# Reading the interface of a minibinder against Streptomyces Haze protective factor 1

The starting design is a 93-residue helical minibinder, modelled with its second, third and fourth helices against loops and short stretches of strand on Haze protective factor 1 from Streptomyces.

Target sequence: MSGTVSVDRSIFGLDELRREGEEPRAFWTDLPMEGPPLVVGAGVARVLSKAQSHDVSVAVEVRSGRPEGPGEGFELLGSWRYQTGSGEQMVCTMDGPALTFRLREDSGYVLQVWCRGGDTAAARFEELMGQVFPITDLEEYLFVFTPDG

Starting binder: MEELDKLAEKYDEIDAELEEIVDRIVDNGGTEEDFARAFKLIRQQHDIFGEALKLAQKLKSRGEKFDFIKLFGKGFRPSERVIYDALKRKAKQ

Predicted complex (target, then binder):
């Protein structure tokens, strides 16, 4: 599945719909802002974009085997264990969910996040801010989930 | 905590000025100065947000409690859209 995420304040992430009684979590408060561009927790992930506000393309794939890589120009941001609860996933900004998809509940995955364009995104953003809106095509993201085990 | 409240006040002041500029742009099209000021404010708000988040994480590690979304939850993408739509209209004239 794929779509556009309207990044605001350089941050977006992955949240899971919490089941009744579960502690609420958010990618911007529960995960460190400093460190690598991808940090992952239980049903939550935080991605740092290189541009402050722009539309990014996001694709999500669930695969039974490890991919060879998504293609030319993609850089792996990280590879993490990702544990689901409800299985109902949302790619989110601080304004709420932008895309939704489903994984198996109470299941383990290896999550890999890939990005194309990150090495030039900051410079291109500075050229385009104030000239074009929305700013697009600076970064492409791919979230790959592989069942763990 | 006092430092986080000061950043929140600056964030709110910037947001208030940005909203006034957006209102002028919606009501009467705005001036070149209005557009330039609006984008400058958006950059400043982004910088303050980054400072606030770093400070909030330090305060949280010390066990302090606060409502980060109440203080800094408002983004600026809706305002950017309004500003740009107005720029497109002016360019057609």
């Amino acid at each position: 599945m794929s779509g556009t995420v309207s990044v605001d304040r350089s941050i977006f992430g992955l949240d899971e719909l919490r089941r009744e009684g579960e502690e609420p979590r958010a990618f911007w408060t529960d995960l460190p802002m400093e460190g690598p561009p991808l940090v992952v927790g239980a049903g939550v992930a935080r991605v740092l974009s290189k541009a402050q506000s722009h539309d990014v393309s996001v694709a999500v794939e669930v695969r039974s085997g490890r991919p060879e890589g998504p293609g030319e120009g993609f850089e792996l941001l990280g590879s993490w264990r990702y544990q689901t609860g409800s299985g109902e996933q949302m790619v989110c900004t601080m304004d709420g969910p932008a895309l939704t998809f489903r994984l198996r509940e109470d299941s383990g995955y290896v999550l890999q996040v890939w990005c194309r364009g990150g090495d030039t995104a900051a410079a291109r953003f500075e050229e385009l801010m104030g000239q074009v809106f929305p700013i697009t095509d600076l970064e492409e993201y791919l979230f790959v989930f592989t069942p763990d085990g | 905590m006092e430092e986080l409240d000061k950043l929140a006040e600056k964030y709110d002041e910037i947001d208030a000025e940005l909203e006034e500029i957006v209102d002028r742009i919606v009501d009467n099209g705005g001036t070149e100065e209005d557009f330039a000021r609006a984008f400058k404010l958006i950059r400043q708000q982004h910088d303050i947000f980054g400072e606030a988040l770093k400070l909030a994480q330090k305060l949280k590690s010390r066990g302090e409690k606060f409502d980060f979304i109440k203080l800094f939850g408002k983004g600026f993408r809706p305002s950017e859209r309004v500003i740009y739509d107005a720029l497109k209209r002016k360019a057609k004239q």

All structures and binding outcomes here come from computation, and none has been measured.

On helix 4, binder Arg77 forms a salt bridge with target Asp55, Glu80 hydrogen bonds to target Ser53, and Tyr84 rests on target Phe133. Binder Phe49, Phe76 and the backbone of Phe72 and Gly73 gather around target Arg9. Each candidate below changes the parent, meaning the best binder so far.

## Arg43Asn

Asparagine in place of Arg43 scores below the parent. The arginine pairs with target Glu126 and lies against target Met129. A short, neutral amide cannot keep that salt bridge, which may be why this candidate has no reliable docked structure.

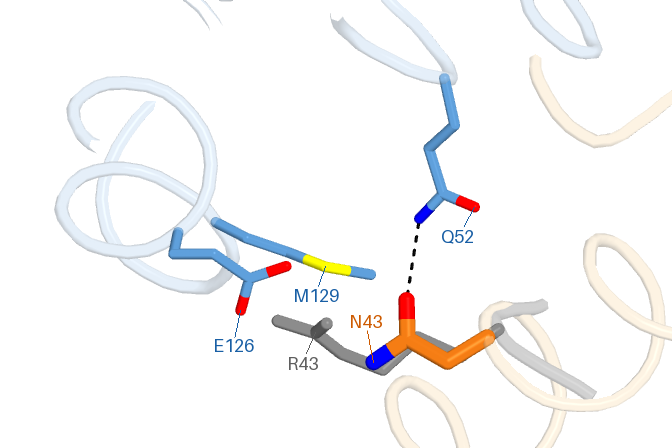
Asparagine (orange) in place of Arg43 (gray), with target Gln52, Glu126 and Met129 in blue. Only one of the repeated predictions is pictured each time, with dashes for its possible hydrogen bonds; the text goes by what most predictions agree on, which may be fewer bonds.

## Leu53Glu, Phe76Arg, Glu80Leu

Glutamate in place of Leu53, arginine in place of Phe76 and leucine in place of Glu80 are predicted to be severely damaging. The model cannot place this binder with confidence, so only the old contacts offer clues. Position 76 would bring a positive charge beside target Arg9, and leucine cannot inherit the hydrogen bond to target Ser53.

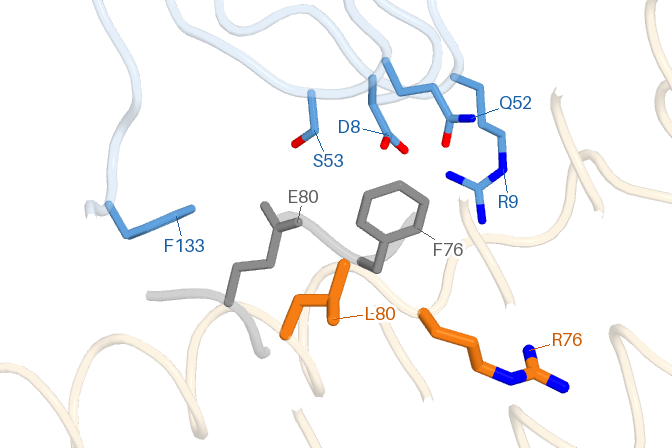
Arginine in place of Phe76 and leucine in place of Glu80, with target Arg9, Ser53 and Phe133.

## Leu53Gly, Phe76Gln, Tyr84Arg

With glycine in place of Leu53, glutamine in place of Phe76 and arginine in place of Tyr84, the candidate scores far below the parent. Its position on the target is uncertain. It gives up the rings that cover target Asp8, Arg9, Ser53 and Phe133, and glycine may also loosen helix 2.

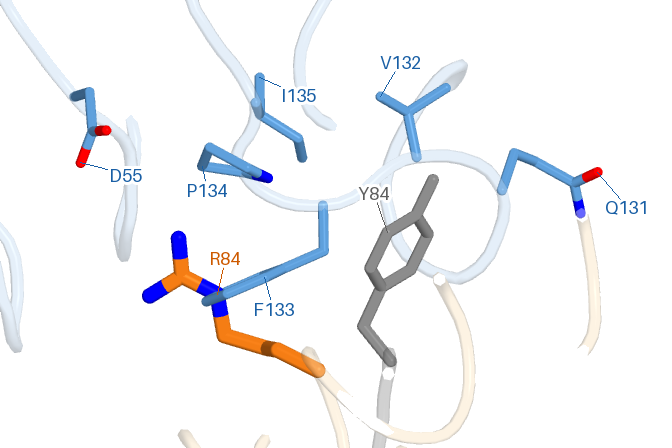
Arginine in place of Tyr84, overlaid on the parent's pose near target Gln131, Val132 and Phe133.

## Phe49Glu, Arg77Tyr, Tyr84Gln

Glutamate in place of Phe49, tyrosine in place of Arg77 and glutamine in place of Tyr84 together score below the parent. No dependable complex emerges. Possible costs include the aromatic packing against target Arg9 and Phe133 and the salt bridge to target Asp55.

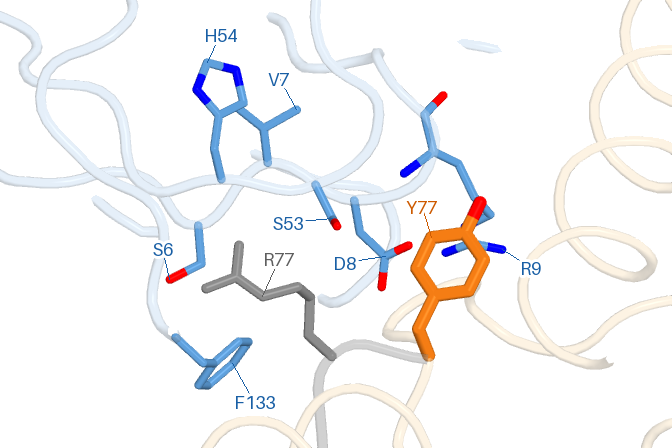
Tyrosine in place of Arg77, overlaid on the parent's pose near target Val7, Asp8 and His54.

## Leu53Val

Valine in place of Leu53 is predicted to be tolerated, scoring about level with the parent. Both side chains only graze target Met33, so there seems little to gain or lose. Leucine stays.

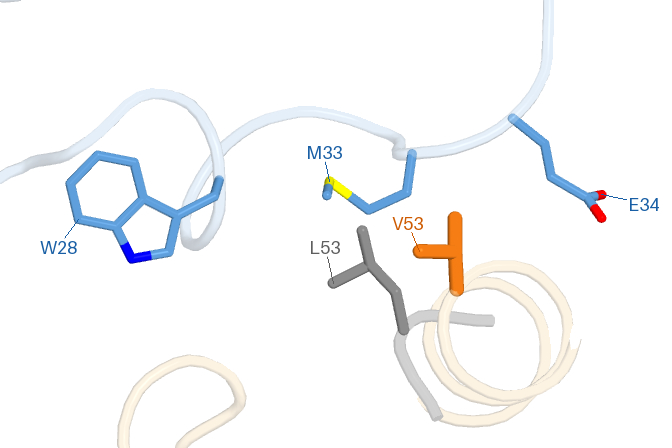
Valine in place of Leu53, with target Trp28, Met33 and Glu34.

## Leu53Met, Arg77Phe, Glu80Lys

The combination of methionine in place of Leu53, phenylalanine in place of Arg77 and lysine in place of Glu80 is predicted to be damaging. The docking is unresolved, but phenylalanine cannot reproduce arginine's bonds to target Val7, His54 and Asp55, and lysine reverses the charge beside target Ser53. The starting design remains the parent.

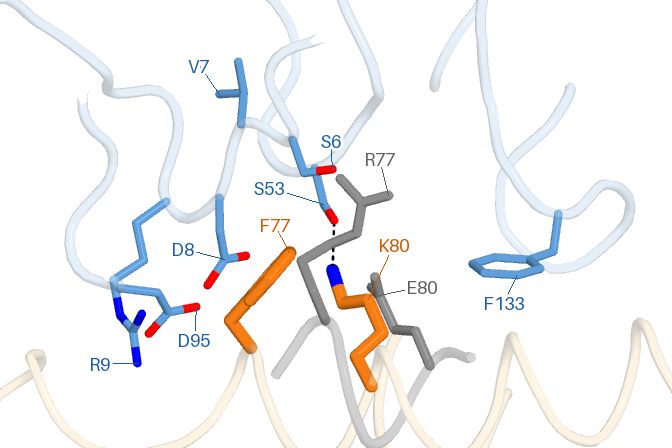
Phenylalanine in place of Arg77 and lysine in place of Glu80, with target Asp8, Ser53 and Phe133.

## Gly50Met, Gly75Ser, Leu87Lys

Methionine in place of Gly50, serine in place of Gly75 and lysine in place of Leu87 score above the parent, and all three carry forward. The old residues make little or no contact. Now Ser75 hydrogen bonds to target Asp8, Lys87 bonds to the backbone of target Gly130, and Met50 brushes target Arg9, Met33 and Leu48.

Elsewhere, binder Phe39 gains target Met129 and binder Gln57 reaches the backbone of target Trp28, while binder Phe76 loses several contacts. The added hydrogen bond donors plausibly help, though no change is tested alone.

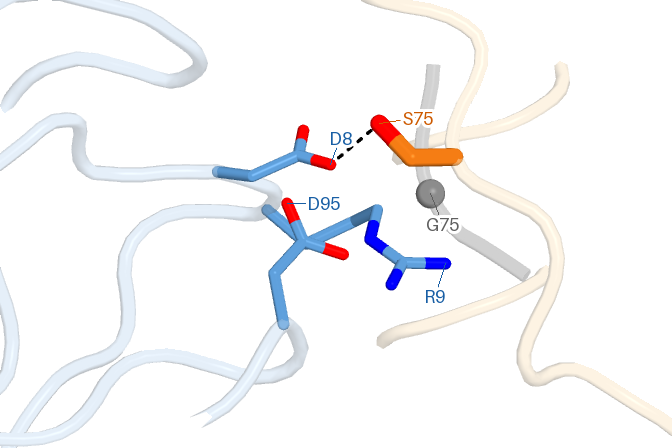
Serine in place of Gly75, with target Asp8, Arg9 and Asp95.

## Tyr11Arg, Arg43Glu, Phe72Asn

A candidate with arginine in place of Tyr11, glutamate in place of Arg43 and asparagine in place of Phe72 scores below the new parent. Position 11 loses its hydrogen bond to target Arg9, although Asn72 still makes one. Position 43 trades a salt bridge with target Glu126 for two neighbouring negative charges, a likely penalty.

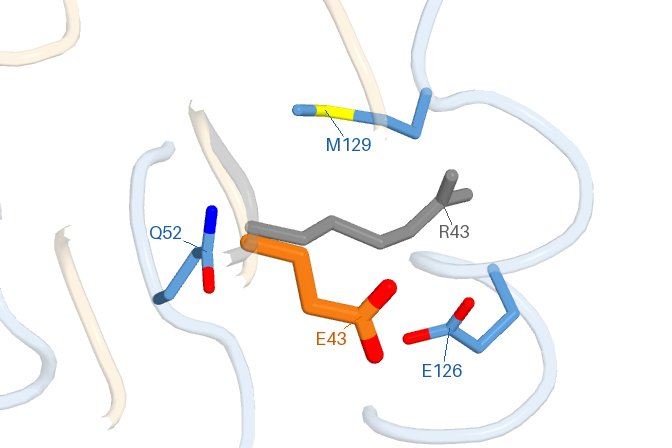
Glutamate in place of Arg43, with target Gln52, Glu126 and Met129.

## Arg77Leu

Leucine in place of Arg77 scores about the same as the parent and is not kept. It retains packing on target Phe133 but loses the salt bridge to target Asp55 and the hydrogen bonds to target Val7 and Ser53. That polar network apparently matters less in this parent than its appearance suggests.

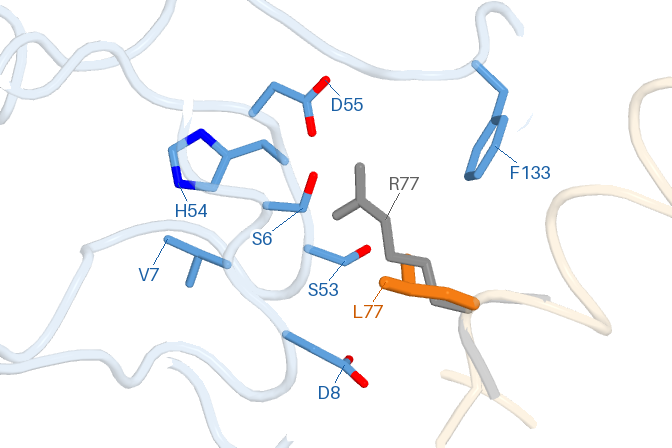
Leucine in place of Arg77, with target Val7, Ser53, Asp55 and Phe133.

## Leu53Val alongside Met50

In this parent, valine in place of Leu53 is again predicted to be tolerated, with no gain. Leucine now sits properly against target Met33, and valine does too, suggesting that either hydrophobic side chain serves. The parent is unchanged.

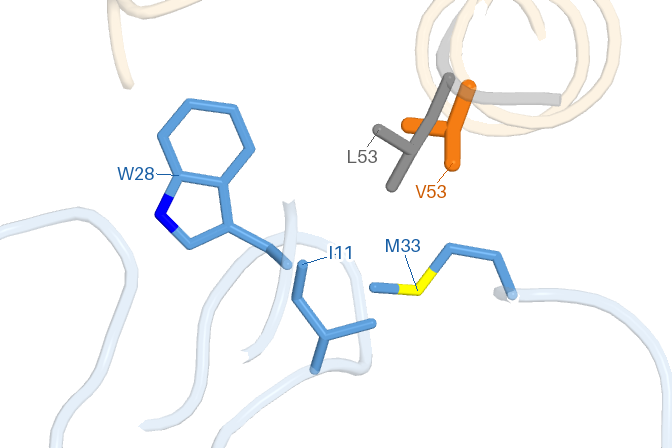
Valine in place of Leu53, with target Ile11, Trp28 and Met33.

## Gln57His

Histidine in place of Gln57 is predicted to be advantageous and is kept. Glutamine hydrogen bonds to the backbone of target Trp28, Leu31 and Met33, whereas histidine lies against target Asp30, Leu31 and Pro32. Binder Phe68 also gains target Met94, while binder Arg77 loses some contacts.

This single change earns the credit despite giving up hydrogen bonds. Perhaps a flat ring fits this target loop better than a flexible amide.

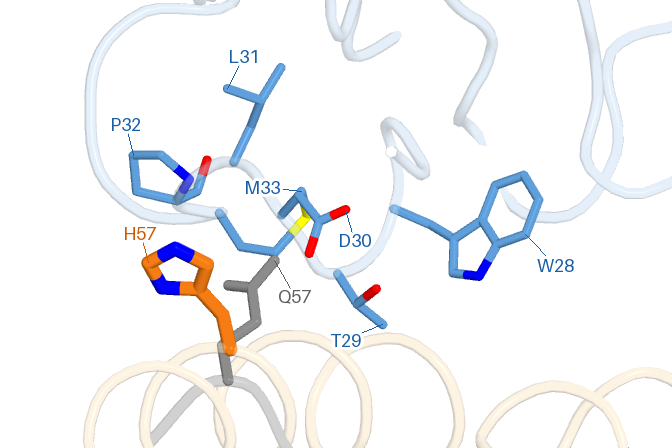
Histidine in place of Gln57, beside the target loop from Trp28 to Met33.

## His46Thr, Leu53Gln, Phe68Asn

Threonine in place of His46, glutamine in place of Leu53 and asparagine in place of Phe68 score below the parent. Thr46 hydrogen bonds to target Arg9 and Gln52 instead of Ser10. Positions 53 and 68 keep target Trp28 but lose target Ile11 and Met94 respectively, suggesting that amides cover this greasy patch poorly. The backbone bonds from binder Phe72 and Gly73 to target Arg9 also disappear.

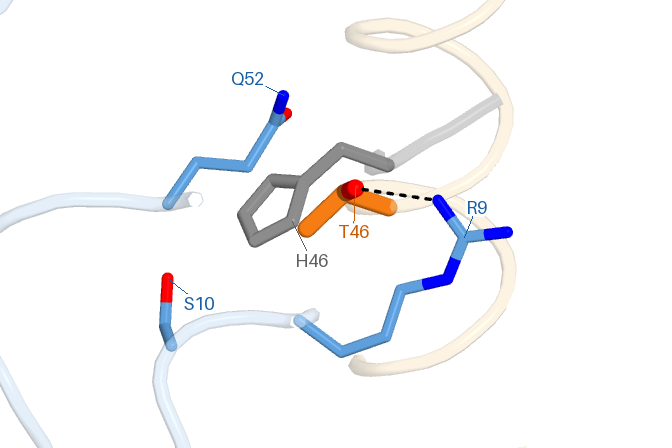
Threonine in place of His46, with target Arg9, Ser10 and Gln52.

## Tyr11His, Ile69Phe, Tyr84Trp

Together, histidine in place of Tyr11, phenylalanine in place of Ile69 and tryptophan in place of Tyr84 are predicted to be damaging. Positions 11 and 84 keep their partners, while Phe69 leaves target Trp28 for target Ile11, Thr29, Met33 and Met94. Its bulk may disturb its neighbours, since binder Phe68 loses target Met94 and binder Lys60 loses its salt bridge to target Asp30. The contacts do not settle the cause.

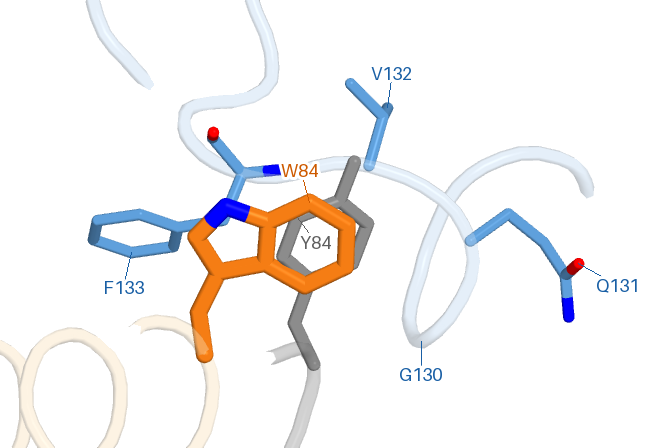
Tryptophan in place of Tyr84, with target Gln131, Val132 and Phe133.

## Arg43Asn, His46Tyr, Phe76Thr

With asparagine in place of Arg43, tyrosine in place of His46 and threonine in place of Phe76, the candidate scores above the parent and replaces it. Asn43 exchanges target Glu126 and Met129 for a hydrogen bond to target Gln52. Tyr46 keeps histidine's contacts and adds packing on target Ser10, while Thr76 makes no lasting contact.

The larger ring at 46 may offset the one removed from target Arg9 and Gln52 at 76. Asn43 alone is predicted to damage the starting design, so its effect seems to depend on its surroundings, or its companions outweigh it.

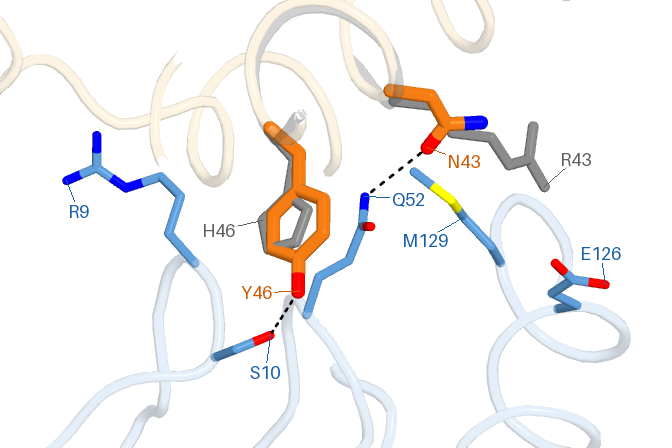
Tyrosine in place of His46 and asparagine in place of Arg43, with target Arg9, Ser10, Gln52 and Glu126.

## Phe49Trp, Phe66Leu, Phe68Ile

Tryptophan in place of Phe49, leucine in place of Phe66 and isoleucine in place of Phe68 score below the parent. Trp49 keeps its packing and adds a hydrogen bond to the backbone of target Arg9, and position 66 loses only a glancing touch. Ile68, however, lets go of target Trp28, Thr29 and Met94, and binder Leu53 also loses target Trp28. Uncovering that patch is a plausible cost.

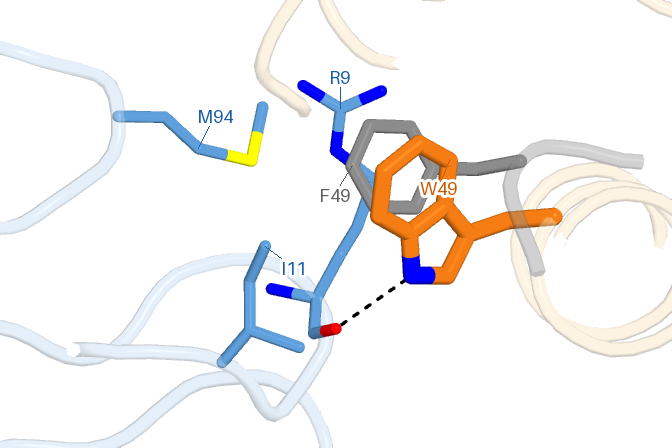
Tryptophan in place of Phe49, with target Arg9, Ile11 and Met94.

## Tyr46Met, Lys60Glu, Arg77Tyr

Methionine in place of Tyr46, glutamate in place of Lys60 and tyrosine in place of Arg77 are predicted to be heavily damaging. There is no trustworthy structure to inspect. The changes remove the ring beside target Ser10 and the positive partners of target Asp30 and Asp55, and Glu60 could repel target Asp30.

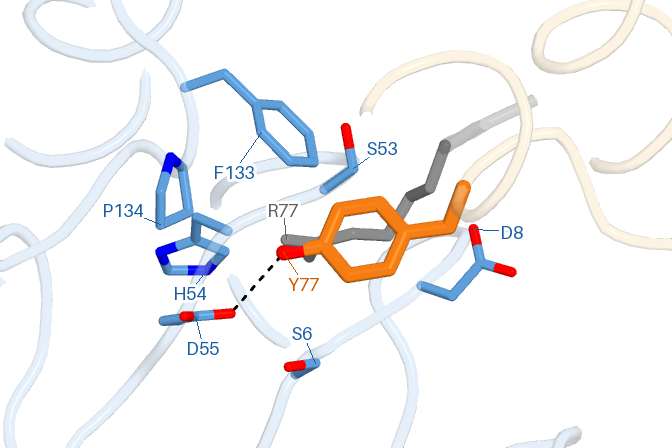
Tyrosine in place of Arg77, with target Asp8, His54, Asp55 and Phe133.

## What this target wants

The best design scores far above the start and has a confidently predicted interface. It carries Asn43, Tyr46, Met50, His57, Ser75, Thr76 and Lys87.

Final binder: MEELDKLAEKYDEIDAELEEIVDRIVDNGGTEEDFARAFKLINQQYDIFMEALKLAHKLKSRGEKFDFIKLFGKSTRPSERVIYDAKKRKAKQ

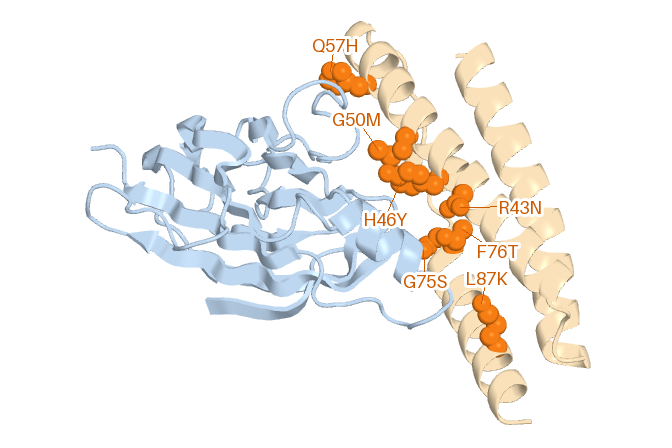
The final complex, with the target pale blue, the binder pale orange and the changed side chains as orange spheres.

The predictions favor hydrophobic cover for target Ile11, Trp28, Met33 and Met94, supplied by binder Phe49, Met50, Leu53, Phe68 and Ile69, with valine tolerated at 53. They favor rings at binder 46, 57 and 84, against target Ser10, Pro32 and Phe133 respectively. Target Arg9 takes hydrogen bonds from binder Tyr11 and the backbone of positions 72 to 74.

The favored polar partners are binder Ser75 for target Asp8, Lys60 for target Asp30, Glu80 for target Ser53 and Lys87 for the backbone of target Gly130. Binder Arg77 pairs with target Asp55, although leucine is tolerated there.

The predictions disfavor acidic residues at binder 43 and 60, polar ones at 49, 53 and 68, losing the ring at 68, and aromatics at 77. Each of these warnings comes from candidates with several changes, so the blame on any one residue is tentative.